# A Helical Minibinder for a SycD/LcrH Chaperone

A phenylalanine lay at the heart of the target site, touched by two helices of a 78-residue minibinder. The target was a SycD/LcrH family type III secretion system chaperone from Gammaproteobacteria, possibly a single domain of it. All structures and binding changes described here were computed, and none was checked by experiment.

Target sequence: MDLNDQKMLADYLKRGGSMKILCEMDESALETVYNYAFQLFENGQLNEAHRLFYFLANMDQWNFDYLLALGICCQKMGEHEQAIYCFSRSGQRELSDPRSSYYAGLSYQCLGNKQYARKAFNAAVQWCSDKPEYQDLKLKISAALARTMLEI

Starting binder: MIRALIKEFLDLFRELVELFKDDDGEDELEEALDELGDLLGGDDDDWEELLREFKRIVRELMEIIAEIVKRRQRKRRR

Structure prediction before any mutation:
Amino acid sequence: MDLNDQKMLADYLKRGGSMKILCEMDESALETVYNYAFQLFENGQLNEAHRLFYFLANMDQWNFDYLLALGICCQKMGEHEQAIYCFSRSGQRELSDPRSSYYAGLSYQCLGNKQYARKAFNAAVQWCSDKPEYQDLKLKISAALARTMLEI
Amino acid sequence: MIRALIKEFLDLFRELVELFKDDDGEDELEEALDELGDLLGGDDDDWEELLREFKRIVRELMEIIAEIVKRRQRKRRR
């Protein structure tokens, strides 16, 4: 078989292509699974929600919502290193959304990495800017940032 | 490369099937998974056909999973 074709497939996926698009998956099916995973997460069924969010993130590997949900689910399960990896990827997808940096900051804080928590919270505050939809979130993040500066 | 990709997704779907093993539709999932596994053991000579069959089976698995999830949601709502 042509090795260049196999390399092109791997490059496609690495460059932000997705199995959803490659396999022409039904968006409605993915949405149904996502809504169910979110229900499981809200009900405290974290292991089941994690399996579904992980699956979704593998089907549509640059989907901001799937990456963020997987990261938050990992965070609630105490898997902070995995959560930070997810938030790094979601942040790359939506640079101006403050949530990726905010949640990463929370996980760094739980790991005891105050320096990175401060950097992440500061970035999150900057992405909130003066946008009215982020006013409440910006206040929460700013308080978290101030706490990291006092604790050293 | 394509066989490694098929193997990765087979493992991924098998973990997901364990989540639904007591549901109506598990048999359909297992049949589709067996079909995907058979693709791994098949002839290497036609990668275009291999990719086409892989895509078809993955779509079928997604549709079955979505239907199982819809049934679970209907049971919860009553």

The binder's first and third helices met at this residue, target Phe55. Each mutant was built from and compared with the template, the best design so far. Mutations always refer to the binder, and target residues are identified as such.

## The central patch and the third helix

The first mutant combined Asp45Val and Arg76Gln. Asp45, in a loop, had grazed target Met1, while Arg76, late in the third helix, had barely reached target Gln39 and Asn43. Predicted binding was essentially unchanged, and the template stayed. Gln76 hydrogen-bonded to target Gln39 and Val45 found no steady partner, so one added polar contact brought no evident net gain.

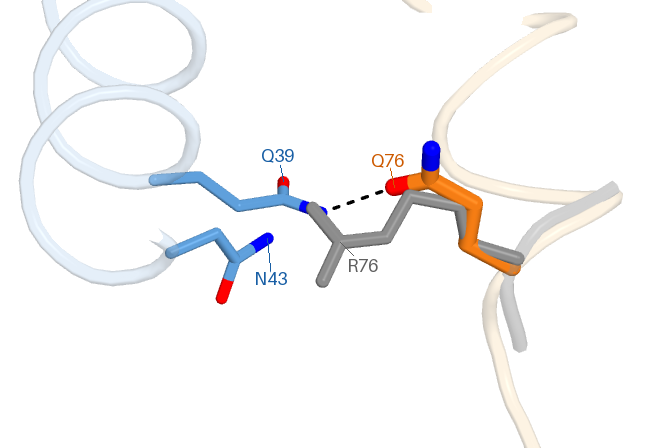
Arg76Gln beside target Gln39 and Asn43, with the old side chain gray, the new one orange and target residues blue. Each close-up shows one of several predicted models, with close polar atoms joined by dashes; the description keeps to bonds found in a majority of the models.

Leu16Glu replaced a first-helix leucine resting on target Leu52 and Phe55, and Asp46Trp replaced a loop residue that brushed target Met1. The pair was predicted to impair binding severely. Glu16 lay against target Arg51 and Phe55 without forming a salt bridge, and Trp46 made no lasting contact. Placing a charge on a hydrophobic patch was the likelier cause.

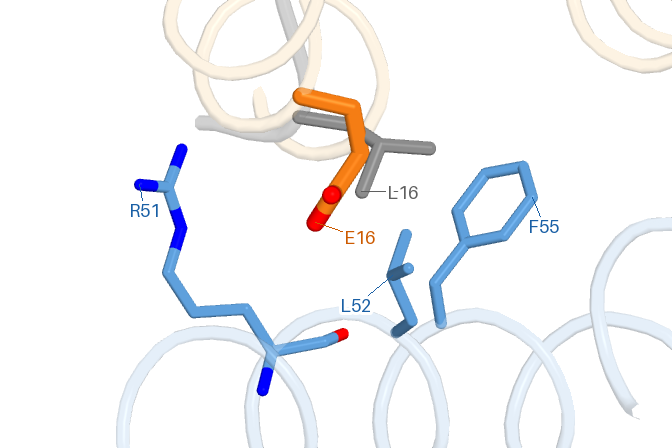
Leu16Glu with target Arg51, Leu52 and Phe55.

Arg59Lys and Arg72Gln changed two third-helix arginines. Arg59 had touched target Cys23 and formed a salt bridge with target Glu24; Arg72 had leaned on and hydrogen-bonded to target Tyr36. The computed effect was neutral. Lys59 bonded to the backbone of target Glu24 and Gln72 still lay on the tyrosine, suggesting that neither original polar interaction was essential.

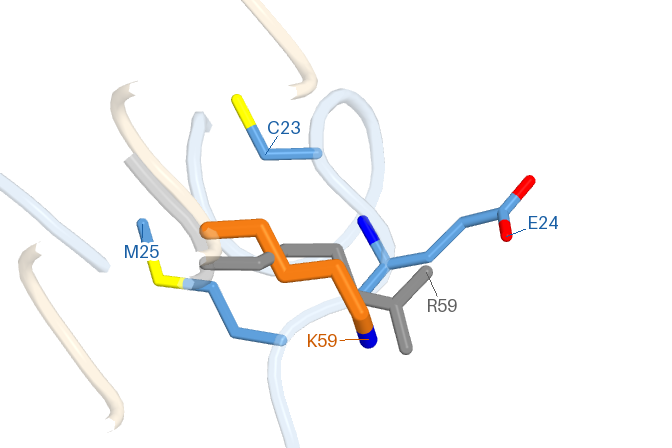
Arg59Lys near target Cys23, Glu24 and Met25.

Leu16Trp enlarged the residue on target Leu52 and Phe55, while Trp47Leu shrank one on target Met1. This mutant was computed to be unfavorable. Trp16 kept both partners and bonded to the backbone of target Arg51, and Leu47 touched target Met1 and Asp5. Binder Met62, however, lost target Met25 and Leu30, so the changed bulk may have shifted the helices.

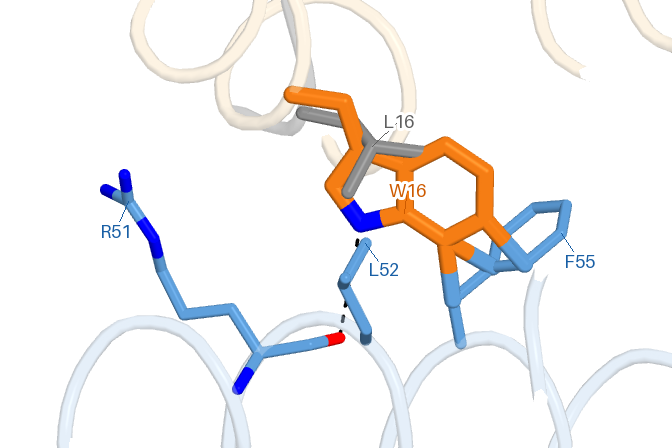
Leu16Trp with target Arg51, Leu52 and Phe55.

Arg59His removed the arginine paired with target Glu24, and Ile65Trp replaced a third-helix residue that skimmed target Val33. Together they were predicted to impair binding. His59 bonded to the backbone of target Cys23 and Glu24, and Trp65 reached target Val33, Leu52 and Phe55. Binder Phe9 changed partners and Met62 lost some, as though the indole had crowded the center.

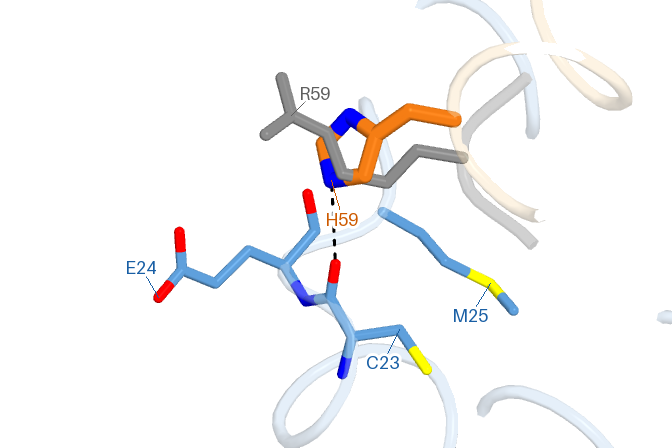
Arg59His near target Cys23, Glu24 and Met25.

## The tyrosine and methionine patches

Ile2Tyr altered a residue just touching target Leu9, and Val69Phe one seated on target Thr32 and Tyr36. The computed result was unfavorable. Tyr2 remained peripheral, whereas Phe69 left the threonine to lie on target Val33, Tyr36 and Leu52. The ring may have been too large for a place that valine already filled.

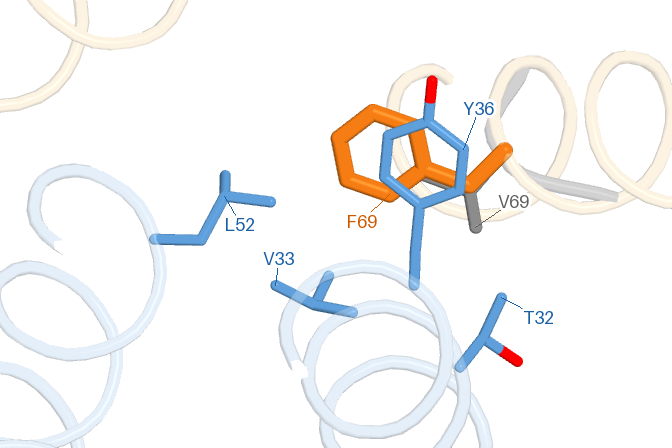
Val69Phe among target Thr32, Val33, Tyr36 and Leu52.

Arg76Met and Arg77Asn came next, at the end of the third helix. Arg76 had only grazed target Gln39 and Asn43, and Arg77 had no steady partner. The mutant was predicted to improve binding and became the template. Met76 settled on target Tyr36, Gln39 and Leu40, and binder Gln73 also reached the tyrosine, while Asn77 showed no firm contact in this model. A flexible nonpolar chain plausibly covered surface that arginine had left exposed, although the mutations were not tested separately.

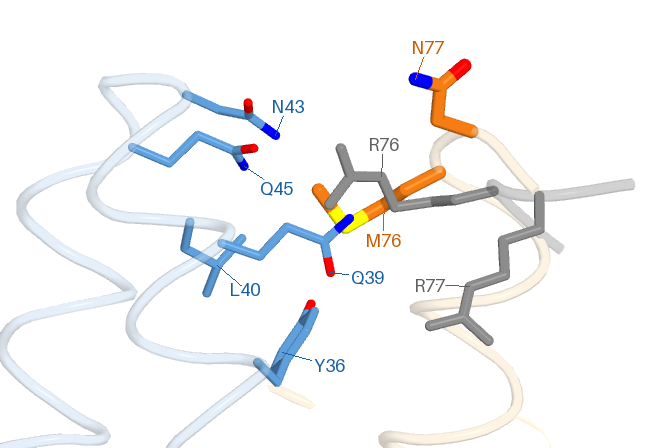
Arg76Met and Arg77Asn near target Tyr36, Gln39, Leu40 and Asn43.

In the first helix, Leu5Val and Phe9Met changed two residues on target Met19, of which Phe9 also touched target Met59. The pair was computed to be favorable and was carried forward in a new template. Both new residues kept those partners, and binder Leu19 gained target Arg51. Slimmer side chains may have seated the helix better, but the contacts alone did not explain the gain.

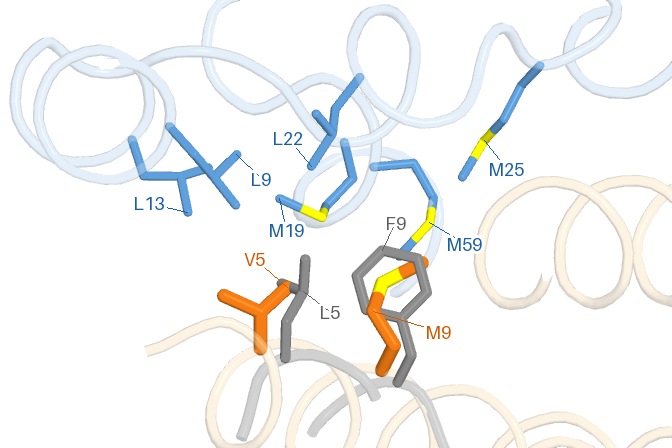
Phe9Met and Leu5Val near target Leu13, Met19 and Met59.

Ile2Leu and Glu15Phe replaced first-helix residues that brushed target Leu9 and Arg51, respectively. Predicted binding hardly moved, and neither was kept. Leu2 closed onto target Leu9, while Phe15 lay on target Arg51 and Tyr54 and bonded to the arginine through its backbone. Extra contact at these margins apparently counted for little.

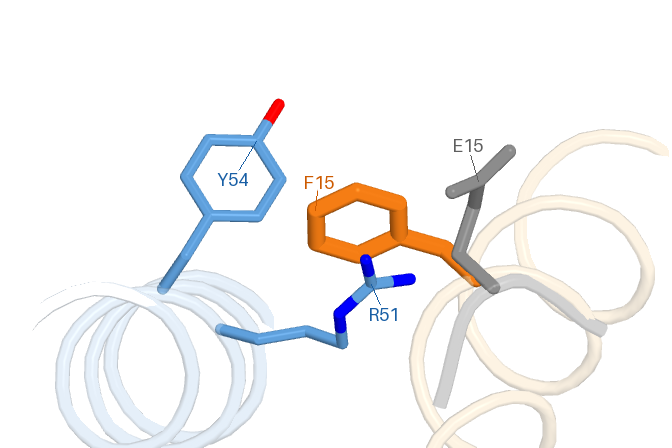
Glu15Phe beside target Arg51 and Tyr54.

Arg59Tyr replaced the residue against target Glu24, and Met76Asn the one covering target Tyr36, Gln39 and Leu40. This combination was predicted to impair binding. Tyr59 moved to target Asp26, which binder Glu63 also approached, bringing like charges together. Asn76 barely reached target Gln39. Lost nonpolar cover and charge repulsion could both have contributed.

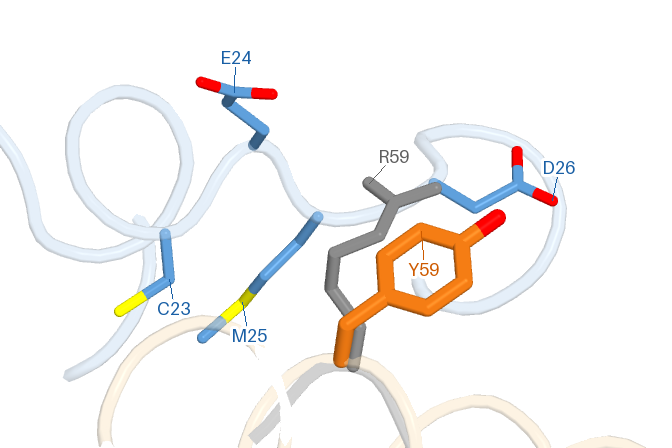
Arg59Tyr near target Glu24, Met25 and Asp26.

Met9Arg changed the residue on target Met19 and Met59, and Arg72Tyr the one bonded to target Tyr36. The mutant was computed to be unfavorable. Arg9 left target Met59 and bonded to the backbone of target Leu13, while Tyr72 touched target Tyr36 without a hydrogen bond. Since Gln72 had been tolerated without that bond, a charge among the methionines seemed the likelier fault.

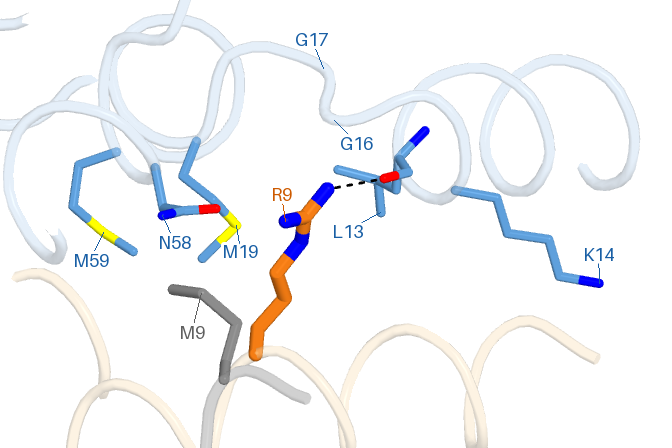
Met9Arg among target Leu13, Met19 and Met59.

## The rim and the surroundings of target Phe55

Glu18Asp, in the first helix, and Asp45Asn, in the loop, altered residues that skimmed target Arg51 and Met1, respectively. No appreciable change in binding was predicted. Both replacements stayed just as marginal, as might be expected of conservative changes at the rim.

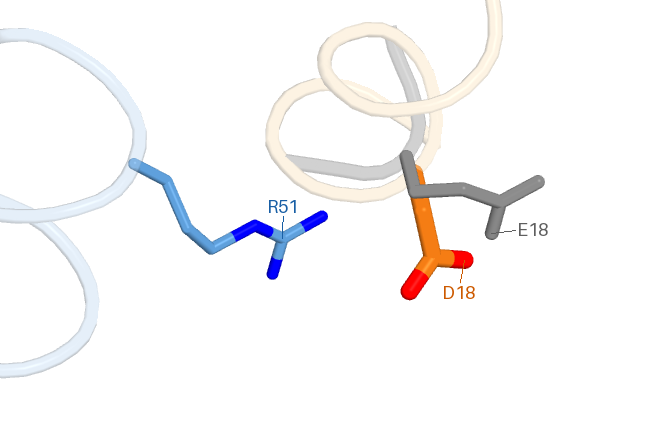
Glu18Asp near target Arg51.

Leu19Phe enlarged a residue on target Glu48, Arg51 and Leu52, and Ile65Val trimmed one barely touching target Val33. The mutant was computed to be about equal to the template, which was retained. Each new residue kept the old partners, suggesting that position 19 had room for a ring but gained little from it.

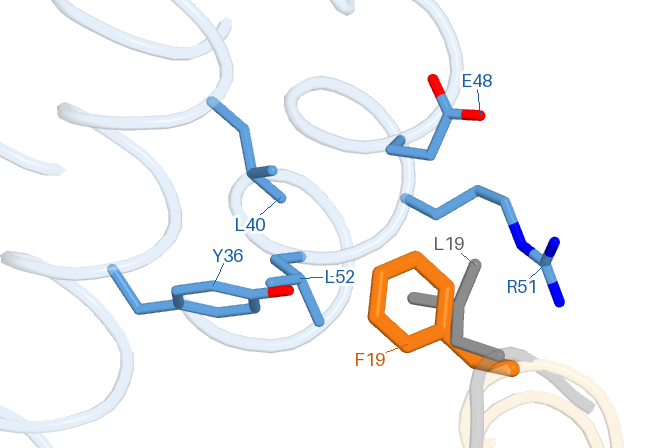
Leu19Phe with target Glu48, Arg51 and Leu52.

Phe13Met replaced a ring lying on target Phe55, and Glu48Ala removed a third-helix charge close to target Asp5. The predicted effect was again neutral. Met13 held the phenylalanine contact, and Ala48 merely grazed target Met1. An aromatic residue at position 13 seemed dispensable, and relieving the like-charge pair gave no visible benefit.

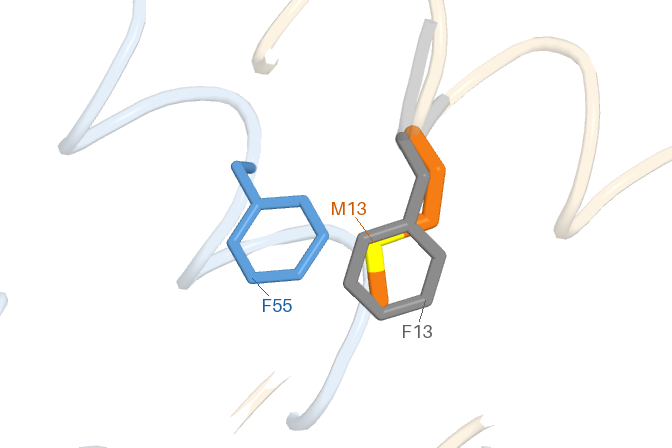
Phe13Met against target Phe55.

Phe13Leu changed the same ring, now alongside Phe20Arg, at a position that had only brushed target Leu52. A large impairment of binding was predicted. Leu13 still touched target Phe55, but Arg20 found no steady partner, and binder Leu16 lost target Leu52. Phe20 may have supported the binder's own packing, although a poor fit of branched leucine could not be excluded.

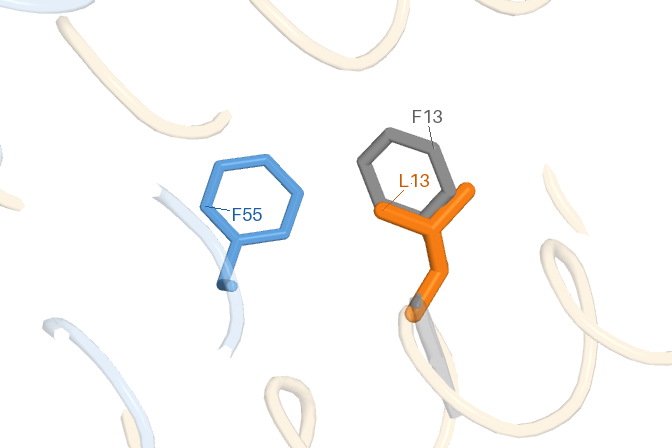
Phe13Leu against target Phe55.

Met1Tyr replaced the terminal residue on target Ala10, and Ala66Trp a small third-helix residue on target Ala29. The pair was computed to be strongly unfavorable. Tyr1 added target Leu13, and Trp66 spread over target Asp26, Ser28, Ala29 and Thr32, bonding to the last. Binder Met62 lost target Ala29, however, so tryptophan probably wedged apart helices that alanine had let approach closely.

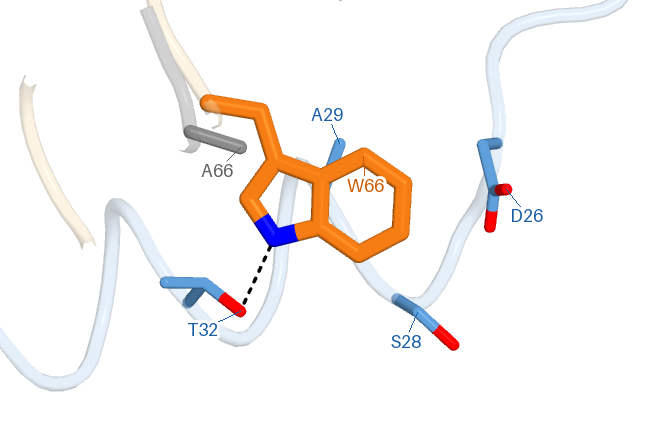
Ala66Trp with target Asp26, Ser28, Ala29 and Thr32.

## The interface as a whole

The best design carried Leu5Val, Phe9Met, Arg76Met and Arg77Asn. It was predicted to bind far better than the starting design, with a confidently modelled interface in which Asn77 hydrogen-bonded to target Gln39.

Final binder: MIRAVIKEMLDLFRELVELFKDDDGEDELEEALDELGDLLGGDDDDWEELLREFKRIVRELMEIIAEIVKRRQRKMNR

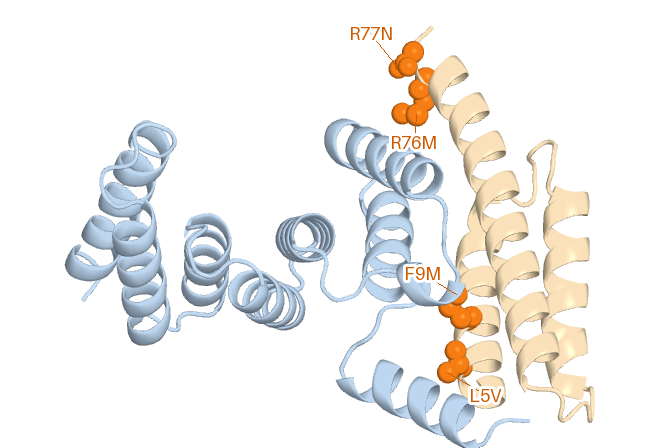
The final complex, with the target pale blue, the binder pale orange and side chains that differ from the start as orange spheres.

The predictions favored moderately sized nonpolar side chains across three patches, though paired mutations left individual contributions uncertain. Around target Leu52 and Phe55, they favored leucine at binder position 16, phenylalanine or methionine at 13, leucine or phenylalanine at 19, and the retained Met62 and Phe20. Target Met19 and Met59 were best served by Val5 and Met9. Around target Tyr36, the favored arrangement was valine at 69, arginine or glutamine at 72, and methionine at 76 extending to target Leu40.

Between the patches, the predictions favored a small Ala66 opposite target Ala29, and arginine or lysine at 59 near target Glu24. They argued against charges at 9, 16 and 20, and against large rings at 16, 59, 65, 66 and 69. Several such rings made extra contacts in mutants with poorer predicted binding, so fit appeared to matter more than the amount of surface touched.